Scientist: What surface does this 64-residue minibinder cover on its target, a bacterial helix-turn-helix transcriptional regulator?

The target sequence is MNSLDIGSKIKKLRQSKKLTLQAVAKEIGFSPALISQIENNNVSPPIATLSRIAKFFDVKIGYFFTEDEEECGFEIVHANQRKSVSKVFTPLGASTGYSYESLSYRKQNKKMEPFFLTVTDKANEETAYSHSGEKFLFVTKGAVELILDDKSIPLSEGDSIYFDSSIKHRLRPKNGKEVNLLTIITR

The binder starts as SEDELTEEQAELLELYIIDILRNNKLTKDEFLEKVAEYMNKQGMGIEFFFEFYPVFLYLFRKYQ

This is the structural model for those sequences.
């Protein structure tokens, strides 16, 4: 088993892009000595440092924390293996009425983030969202009202919508307490 | 941009994680829920929780 070797993964990325230590150091704003120490596992960099390195190489930070070797290009997540955040809160601590289950949490550098979303009657106007990227919703159970930049769009079971997620949006169950959706988020 | 955590956000997140792991005996699930709650209250989108999921598992193993 190849143990977690963050430094080696960074070195391989740099070499695969045919970059010198000096070139990387210059672009990221570190000394070449620091980059060398990180690559050789002589220092344990903070997460913020690793995040800056990941950004430069256009990978997500999780790339450095997976066991190396062969990526097989797919991930199976069975229904009982989903990873959930059972409560999502406002900055004031109140529940937003949204509960997410990740449908892919091990595959790295994904362009799509798939979730199974549960929305309850606790969702309200204070939970409106806006973020860069695109979002796709498919109603798997129940009926939902999508408020998209103050326009109310009813979606029944089996309906879907694709929209620019920079548009202010939120969800409310229609006619019921709980609705389930497949959602795909991009950035 | 909103598609990445700032360096300050990443620093504070790491400090929070180390603090709760050093000062509490948590199961993995309890730890992950506390991290998710913290991130959400700090305005970090749910996608960042799952993007950083491998980092959280690494830190859990390192500090438990």
């Amino acid at each position: 088993m190849n143990s977690l070797d963050i430094g080696s993964k960074i070195k391989k990325l740099r070499q695969s892009k045919k970059l010198t230590l000096q070139a990387v150091a210059k672009e990221i704003g570190f000394s070449p000595a620091l980059i060398s120490q990180i690559e050789n596992n002589n220092v344990s960099p903070p997460i913020a440092t690793l995040s800056r390195i990941a950004k430069f190489f256009d990978v997500k930070i999780g790339y450095f924390f997976t066991e190396d070797e062969e990526e097989c290009g797919f991930e199976i997540v069975h229904a009982n293996q989903r990873k959930s955040v059972s409560k999502v809160f406002t900055p004031l601590g109140a529940s937003t009425g949204y509960s997410y289950e990740s449908l892919s949490y091990r595959k790295q550098n994904k362009k799509m983030e798939p979730f199974f979303l549960t929305v309850t009657d606790k969702a309200n106007e204070e939970t409106a969202y806006s973020h860069s990227g695109e979002k796709f919703l498919f109603v798997t159970k129940g009926a939902v009202e999508l408020i998209l930049d103050d326009k109310s769009i009813p979606l029944s079971e089996g309906d879907s919508i694709y929209f620019d997620s920079s548009i202010k949006h939120r969800l409310r169950p229609k006619n019921g307490k709980e609705v389930n959706l497949l959602t795909i988020i991009t950035r | 941009s909103e598609d990445e955590l700032t360096e300050e956000q990443a620093e504070l997140l790491e400090l929070y994680i180390i603090d709760i792991l050093r000062n509490n005996k948590l199961t993995k699930d309890e730890f992950l829920e506390k991290v998710a709650e913290y991130m959400n209250k700090q305005g970090m989108g749910i996608e960042f929780f799952f993007e950083f999921y491998p980092v959280f598992l690494y830190l859990f193993r390192k500090y438990q």

Colleague: It spans a helical patch around target I47, I61 and F65, and strands and loops carrying V85, F115 and R187. The binder's third helix runs across both, flanked by contacts from the other two. Every structure and binding effect we discuss is inferred by computation, not observed.

Scientist: What does F50A+P54W+Y58F do to the starting binder?

Colleague: Predicted affinity falls, and the binder cannot be placed reliably. In the parent sequence, these third-helix positions cover target V85, F115, G62 and F65. Alanine removes a ring and tryptophan adds bulk, but their effects cannot be separated.

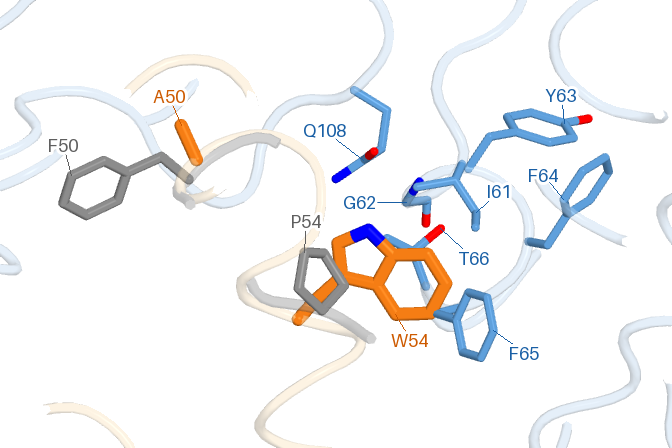
P54W and F50A, laid onto the parent's pose near target G62 and F65, with old side chains gray, new ones orange and target residues blue. These views use one predicted model apiece and draw its polar contacts as dashes; the text goes by what most predictions agree on, which may be fewer bonds.

Scientist: And K41E+P54K?

Colleague: That design is predicted to bind worse. Binder K41 only grazes the target, and glutamate makes no lasting contact. Lysine at 54 merely brushes target G62 and F65, where proline rested; a positive charge may suit this spot poorly, with target R106 nearby.

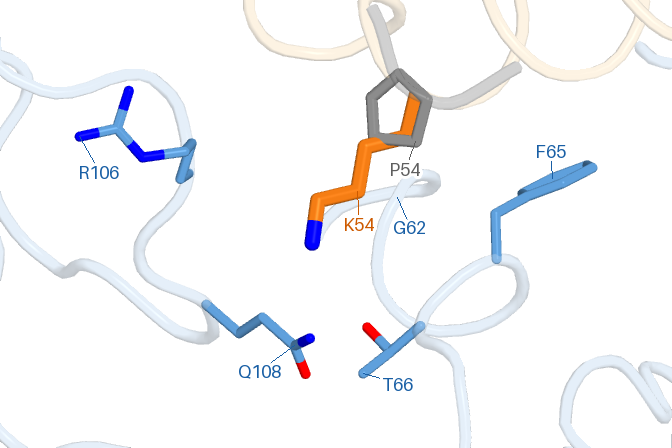
P54K beside target G62, F65 and R106.

Scientist: How about D3E+E14Q?

Colleague: Computed binding goes down. In the opening loop, E3 keeps a backbone hydrogen bond to target R187 but loses the packing there. In the first helix, Q14 retains the hydrogen bond to target I47's backbone and adds contact with P46. These small differences offer no clear explanation.

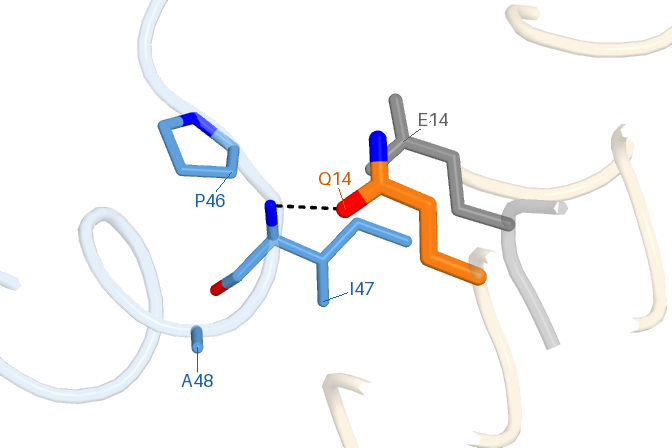
E14Q beside target P46 and I47.

Scientist: What happens with E14K+F48Q?

Colleague: Predicted affinity falls sharply, leaving no trustworthy pose. Lysine cannot accept the hydrogen bond that glutamate takes from target I47's backbone. Binder F48 hardly reaches the target, though replacing it could disturb the binder's own fold.

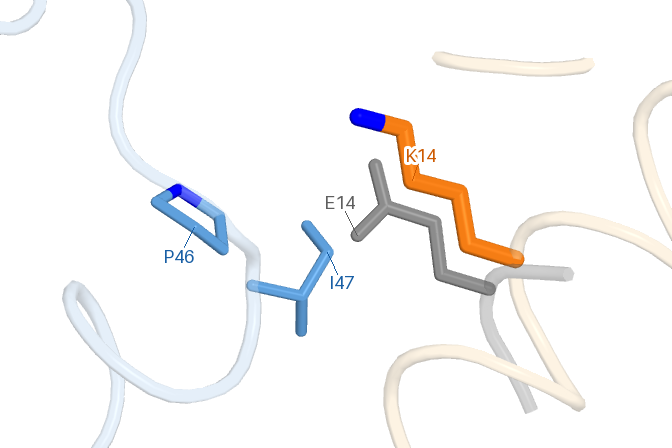
E14K near target P46 and I47.

Scientist: Next is D3Q+E51S+Y53I.

Colleague: It is predicted to bind much more weakly, with an uncertain placement. Serine cannot form binder E51's salt bridge to target R187, D3's charge near that arginine disappears, and so does the ring against target K83. Any of these could contribute.

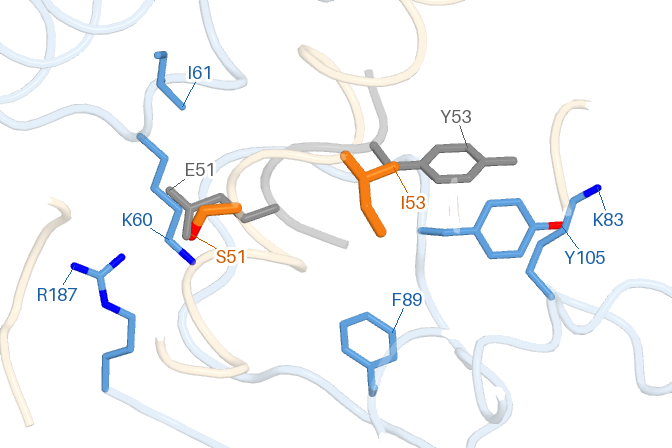
E51S and Y53I near target K60, K83 and R187.

Scientist: What about E11F+I46Y+E51Y?

Colleague: This is computed to be strongly unfavorable, again without a dependable pose. Large rings replace side chains lying against target A48, V85, Y100 and K60. Crowding is possible, and the acid that pairs with target R187 is gone.

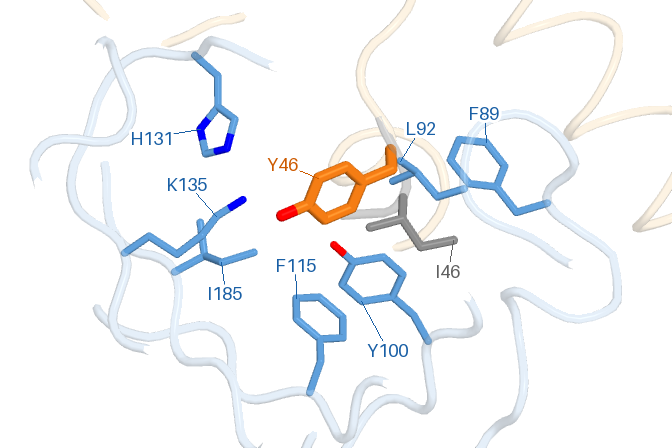
I46Y near target F89, Y100 and F115.

Scientist: And D3Y+E47L?

Colleague: Predicted affinity is about unchanged, so the parent sequence stays. Y3 trades a backbone hydrogen bond to target R187 for a hydrogen bond to H131. On the third helix, L47 extends beyond target R187 to E113 and F115. Lost packing at target K55 and F89 may offset those gains.

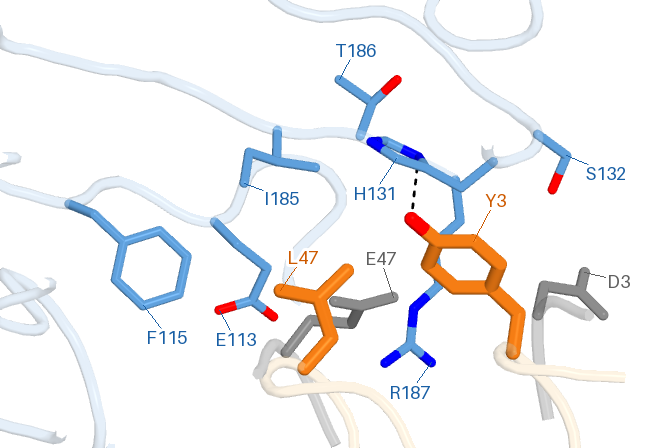
E47L and D3Y near target F115, H131 and R187.

Scientist: What comes of E33Q+P54L?

Colleague: The design is predicted to bind better and becomes the parent sequence. Q33, on the second helix, hydrogen-bonds to target V85's backbone, where glutamate only skimmed the neighboring loop. L54 lies against target F65 and T66 instead of G62 and F65. Leucine plausibly suits both that aromatic neighbor and the binder's helix, though either change could supply the gain.

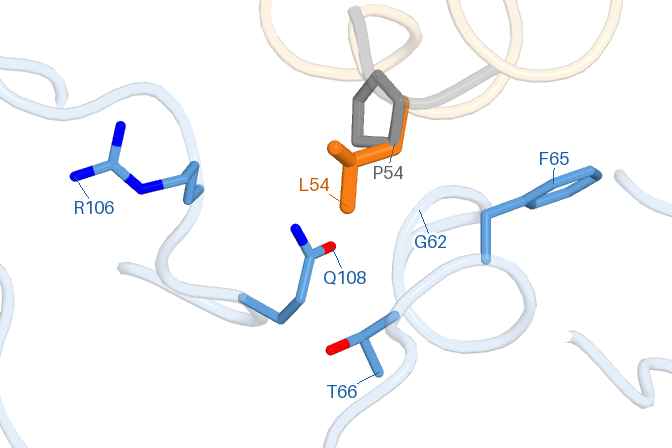
P54L beside target F65 and T66.

Scientist: From there, F49I+K62L?

Colleague: Computed binding goes down steeply, and the binder shifts. Isoleucine scarcely reaches target V85, which the third-helix phenylalanine covered. Near that helix's end, leucine cannot make lysine's hydrogen bond to target S44.

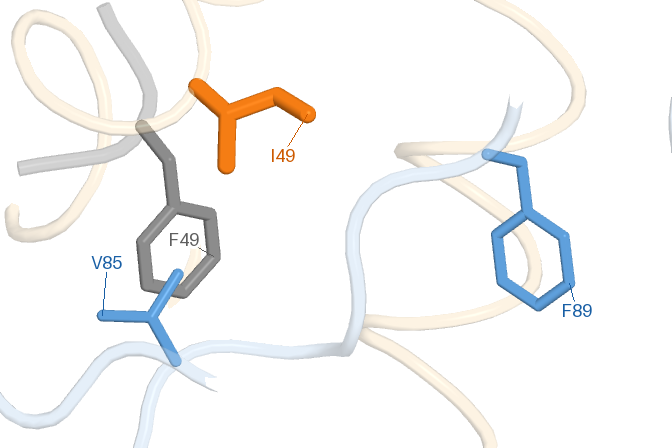
F49I near target V85 and F89.

Scientist: How does E4D+F50E fare?

Colleague: It is predicted to bind more weakly. The shorter D4, in the opening loop, largely loses contact with target K55. E50 hydrogen-bonds to target S102 but gives up the ring's contacts with V85 and F115, and brings negative charge near target E113. That is probably a poor exchange in a largely hydrophobic site.

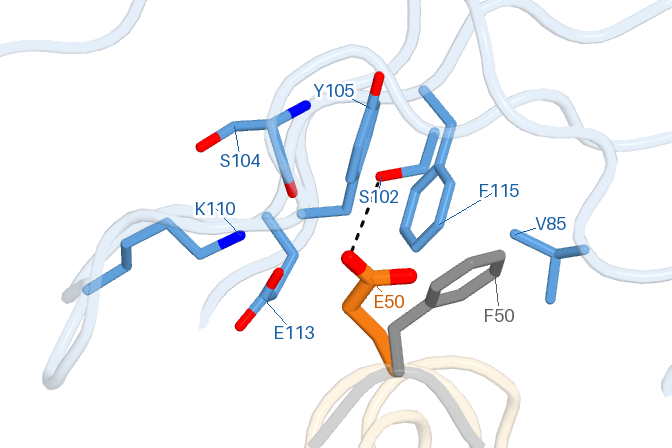
E50 replacing F50 among target V85, S102, E113 and F115.

Scientist: And N40R+K62L?

Colleague: Predicted affinity falls. On the second helix, arginine contacts target T96, whereas asparagine lay against F89. The hydrogen bond to target S44 disappears again, suggesting that binder K62 is useful, although K62L never appears alone.

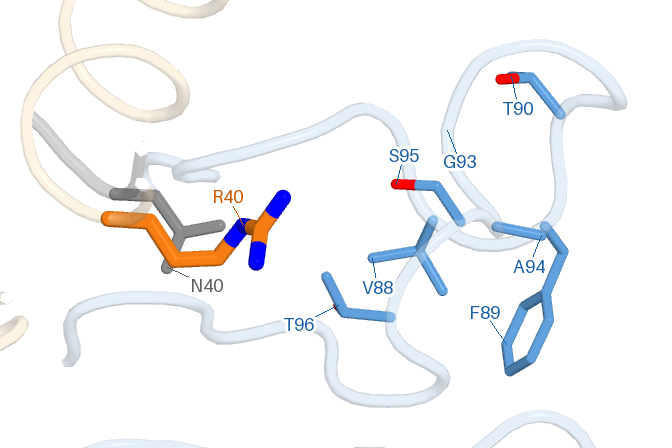
N40R near target F89 and T96.

Scientist: What about A10I+E47I?

Colleague: That pair is computed to be favorable and is carried forward. I10, in the first helix, reaches target I47 as well as the A48 that alanine touched. Binder I47 keeps glutamate's contact with target R187 and adds E113 and I185. Both likely bury more nonpolar surface, though the earlier design with leucine at 47 shows that added contacts there guarantee nothing.

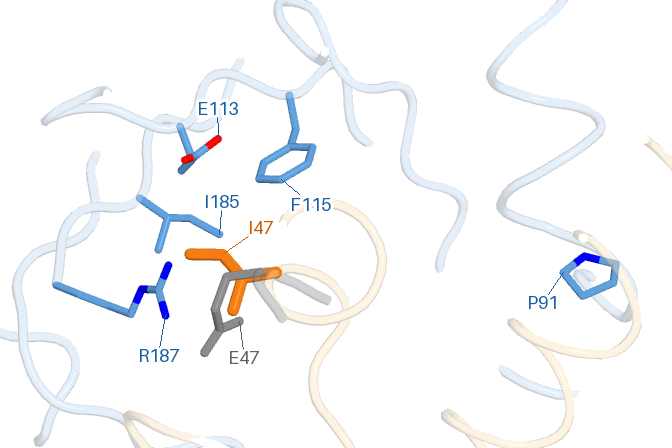
E47I beside target E113, I185 and R187.

Scientist: Then K28E+E51D+L57E?

Colleague: Computed binding goes up, making this the parent sequence. Position 28 has no stable target contact before or after. D51 preserves the salt bridge to target R187, although it leaves K60 and approaches the like-charged E113. On the third helix, E57 forms a salt bridge with target R106, where leucine had no lasting partner. That pairing is a plausible contributor, but it is not isolated.

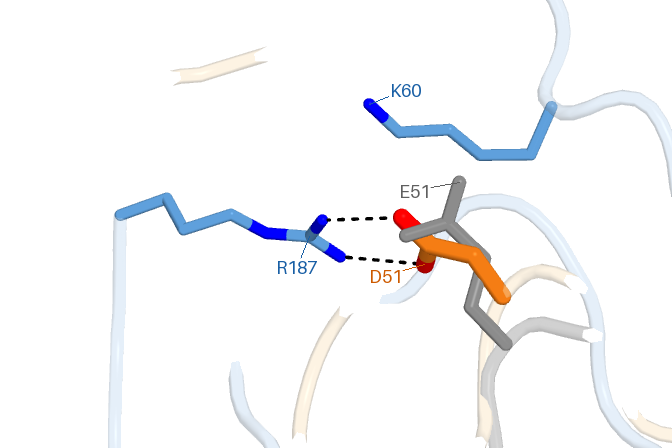
E51D near target K60 and R187.

Scientist: What does D51A+L54M do?

Colleague: The design is predicted to bind far worse. Alanine drops the salt bridge to target R187, while methionine keeps leucine's contacts with target F65 and R106 but loses T66. The missing acid is a likely cause, consistent with the designs carrying serine or tyrosine at 51.

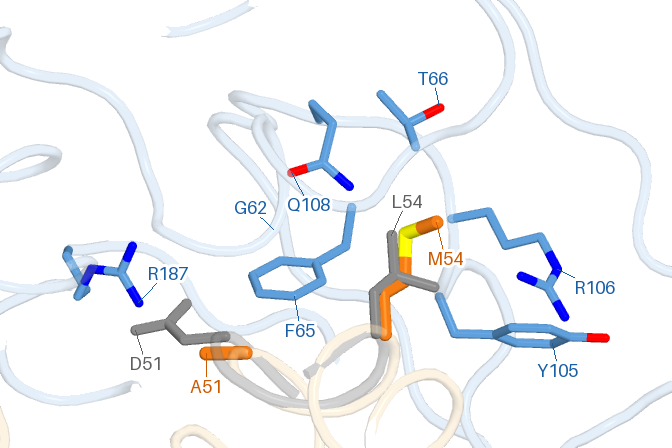
L54M and D51A near target F65, R106 and R187.

Scientist: How about I10F+M44L?

Colleague: Predicted affinity falls. F10 keeps target I47 and A48 and adds S51 and I61, but binder E4 loses its salt bridge to target K55, perhaps displaced by the ring's bulk. In the loop before the third helix, leucine gives up methionine's faint contact with target F89.

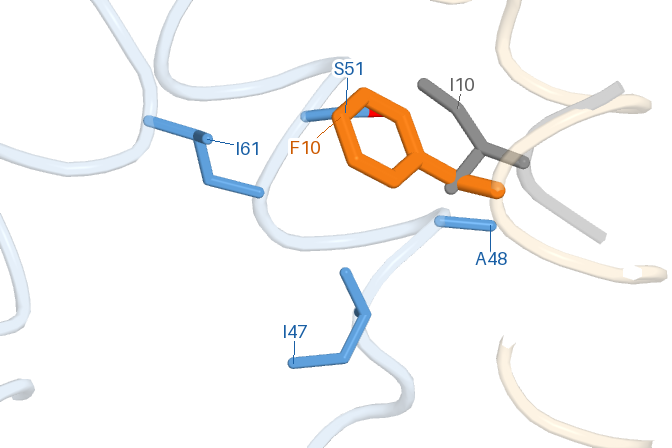
I10F among target I47, A48, S51 and I61.

Scientist: And A36G+F49R?

Colleague: It is computed to be very unfavorable, and the binder moves. Both positions lose their packing against target F89, and 49 also leaves V85. Glycine may loosen the second helix, while arginine is a poor match for those nonpolar side chains.

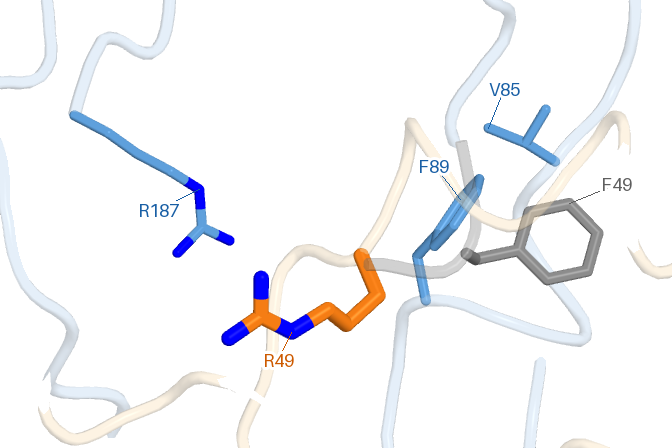
F49R near target V85 and F89.

Scientist: What happens with E2I+I10F+Y58E?

Colleague: Computed binding goes down sharply, with a shifted pose. I2, in the opening loop, only brushes target S132, where glutamate had no stable partner. F10 again reaches farther while the salt bridge to target K55 disappears. E58 still touches target F65 but loses tyrosine's contacts with L4 and I6, probably leaving that hydrophobic patch poorly covered.

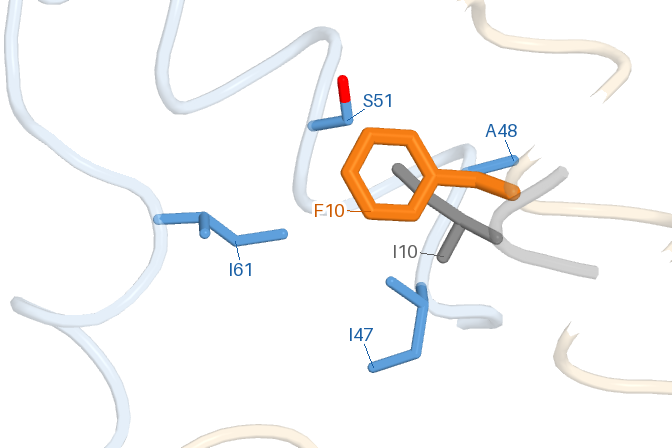
I10F beside target I47, A48, S51 and I61.

Scientist: What about E2M+D51L?

Colleague: That design is predicted to bind much more weakly. Position 2 remains without a lasting target contact. L51 loses the salt bridge to target R187, and binder I47 loses its contact with that arginine too. Removing the like charge near target E113 apparently does not compensate.

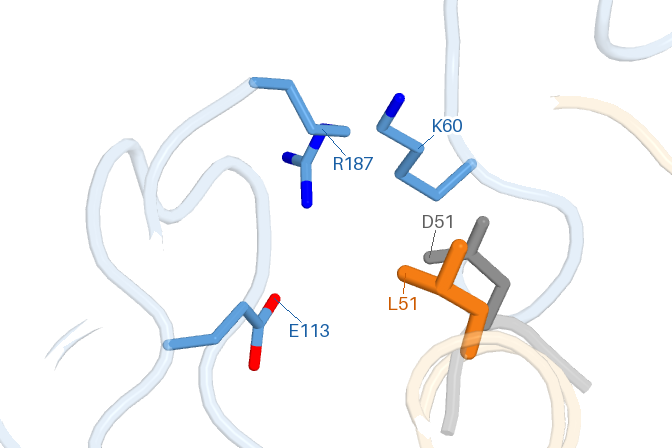
D51L near target K60, E113 and R187.

Scientist: Which design comes out best overall?

Colleague: The one combining E33Q+P54L, A10I+E47I and K28E+E51D+L57E. It is predicted to bind far more tightly than the starting binder, and its modelled interface is confident.

Its sequence is SEDELTEEQIELLELYIIDILRNNKLTEDEFLQKVAEYMNKQGMGIIFFFDFYLVFEYLFRKYQ

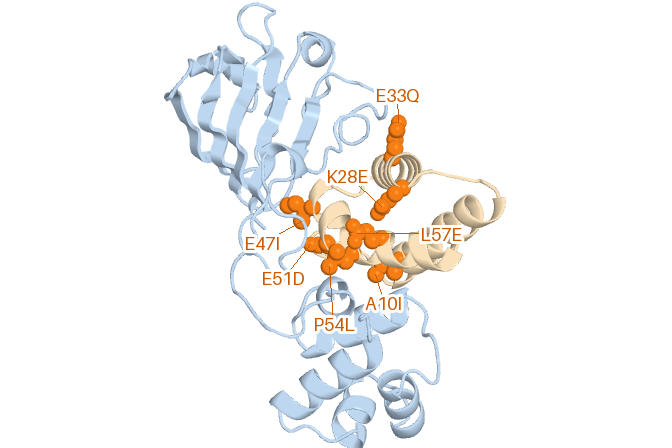
The final complex, with the target pale blue, the binder pale orange and side chains that differ from the start as orange spheres.

Scientist: So what does this target want from a binder?

Colleague: The predictions favor a largely hydrophobic third helix with well-placed acids, though the changes come in groups, so individual preferences remain inferences. They favor aromatic binder residues at 49 and 50 over target V85, F89 and F115, and at 58 against target L4, I6 and F65. Medium aliphatic side chains fit at binder 10, 47 and 54, facing target I47, I185 and F65 respectively, while binder I46 and V55 fill out the surface.

Among polar contacts, the clearest predicted preference is an acid at binder 51 for target R187. The favored design also pairs binder E57, E4 and E7 with target R106, K55 and R52, and hydrogen-bonds binder E14 to target I47's backbone and binder K62 to target S44.

The predictions argue against removing the acid at 51, putting charges at 49, 50, 54 or 58, or enlarging 10 to phenylalanine, whose extra contacts come with the loss of a salt bridge.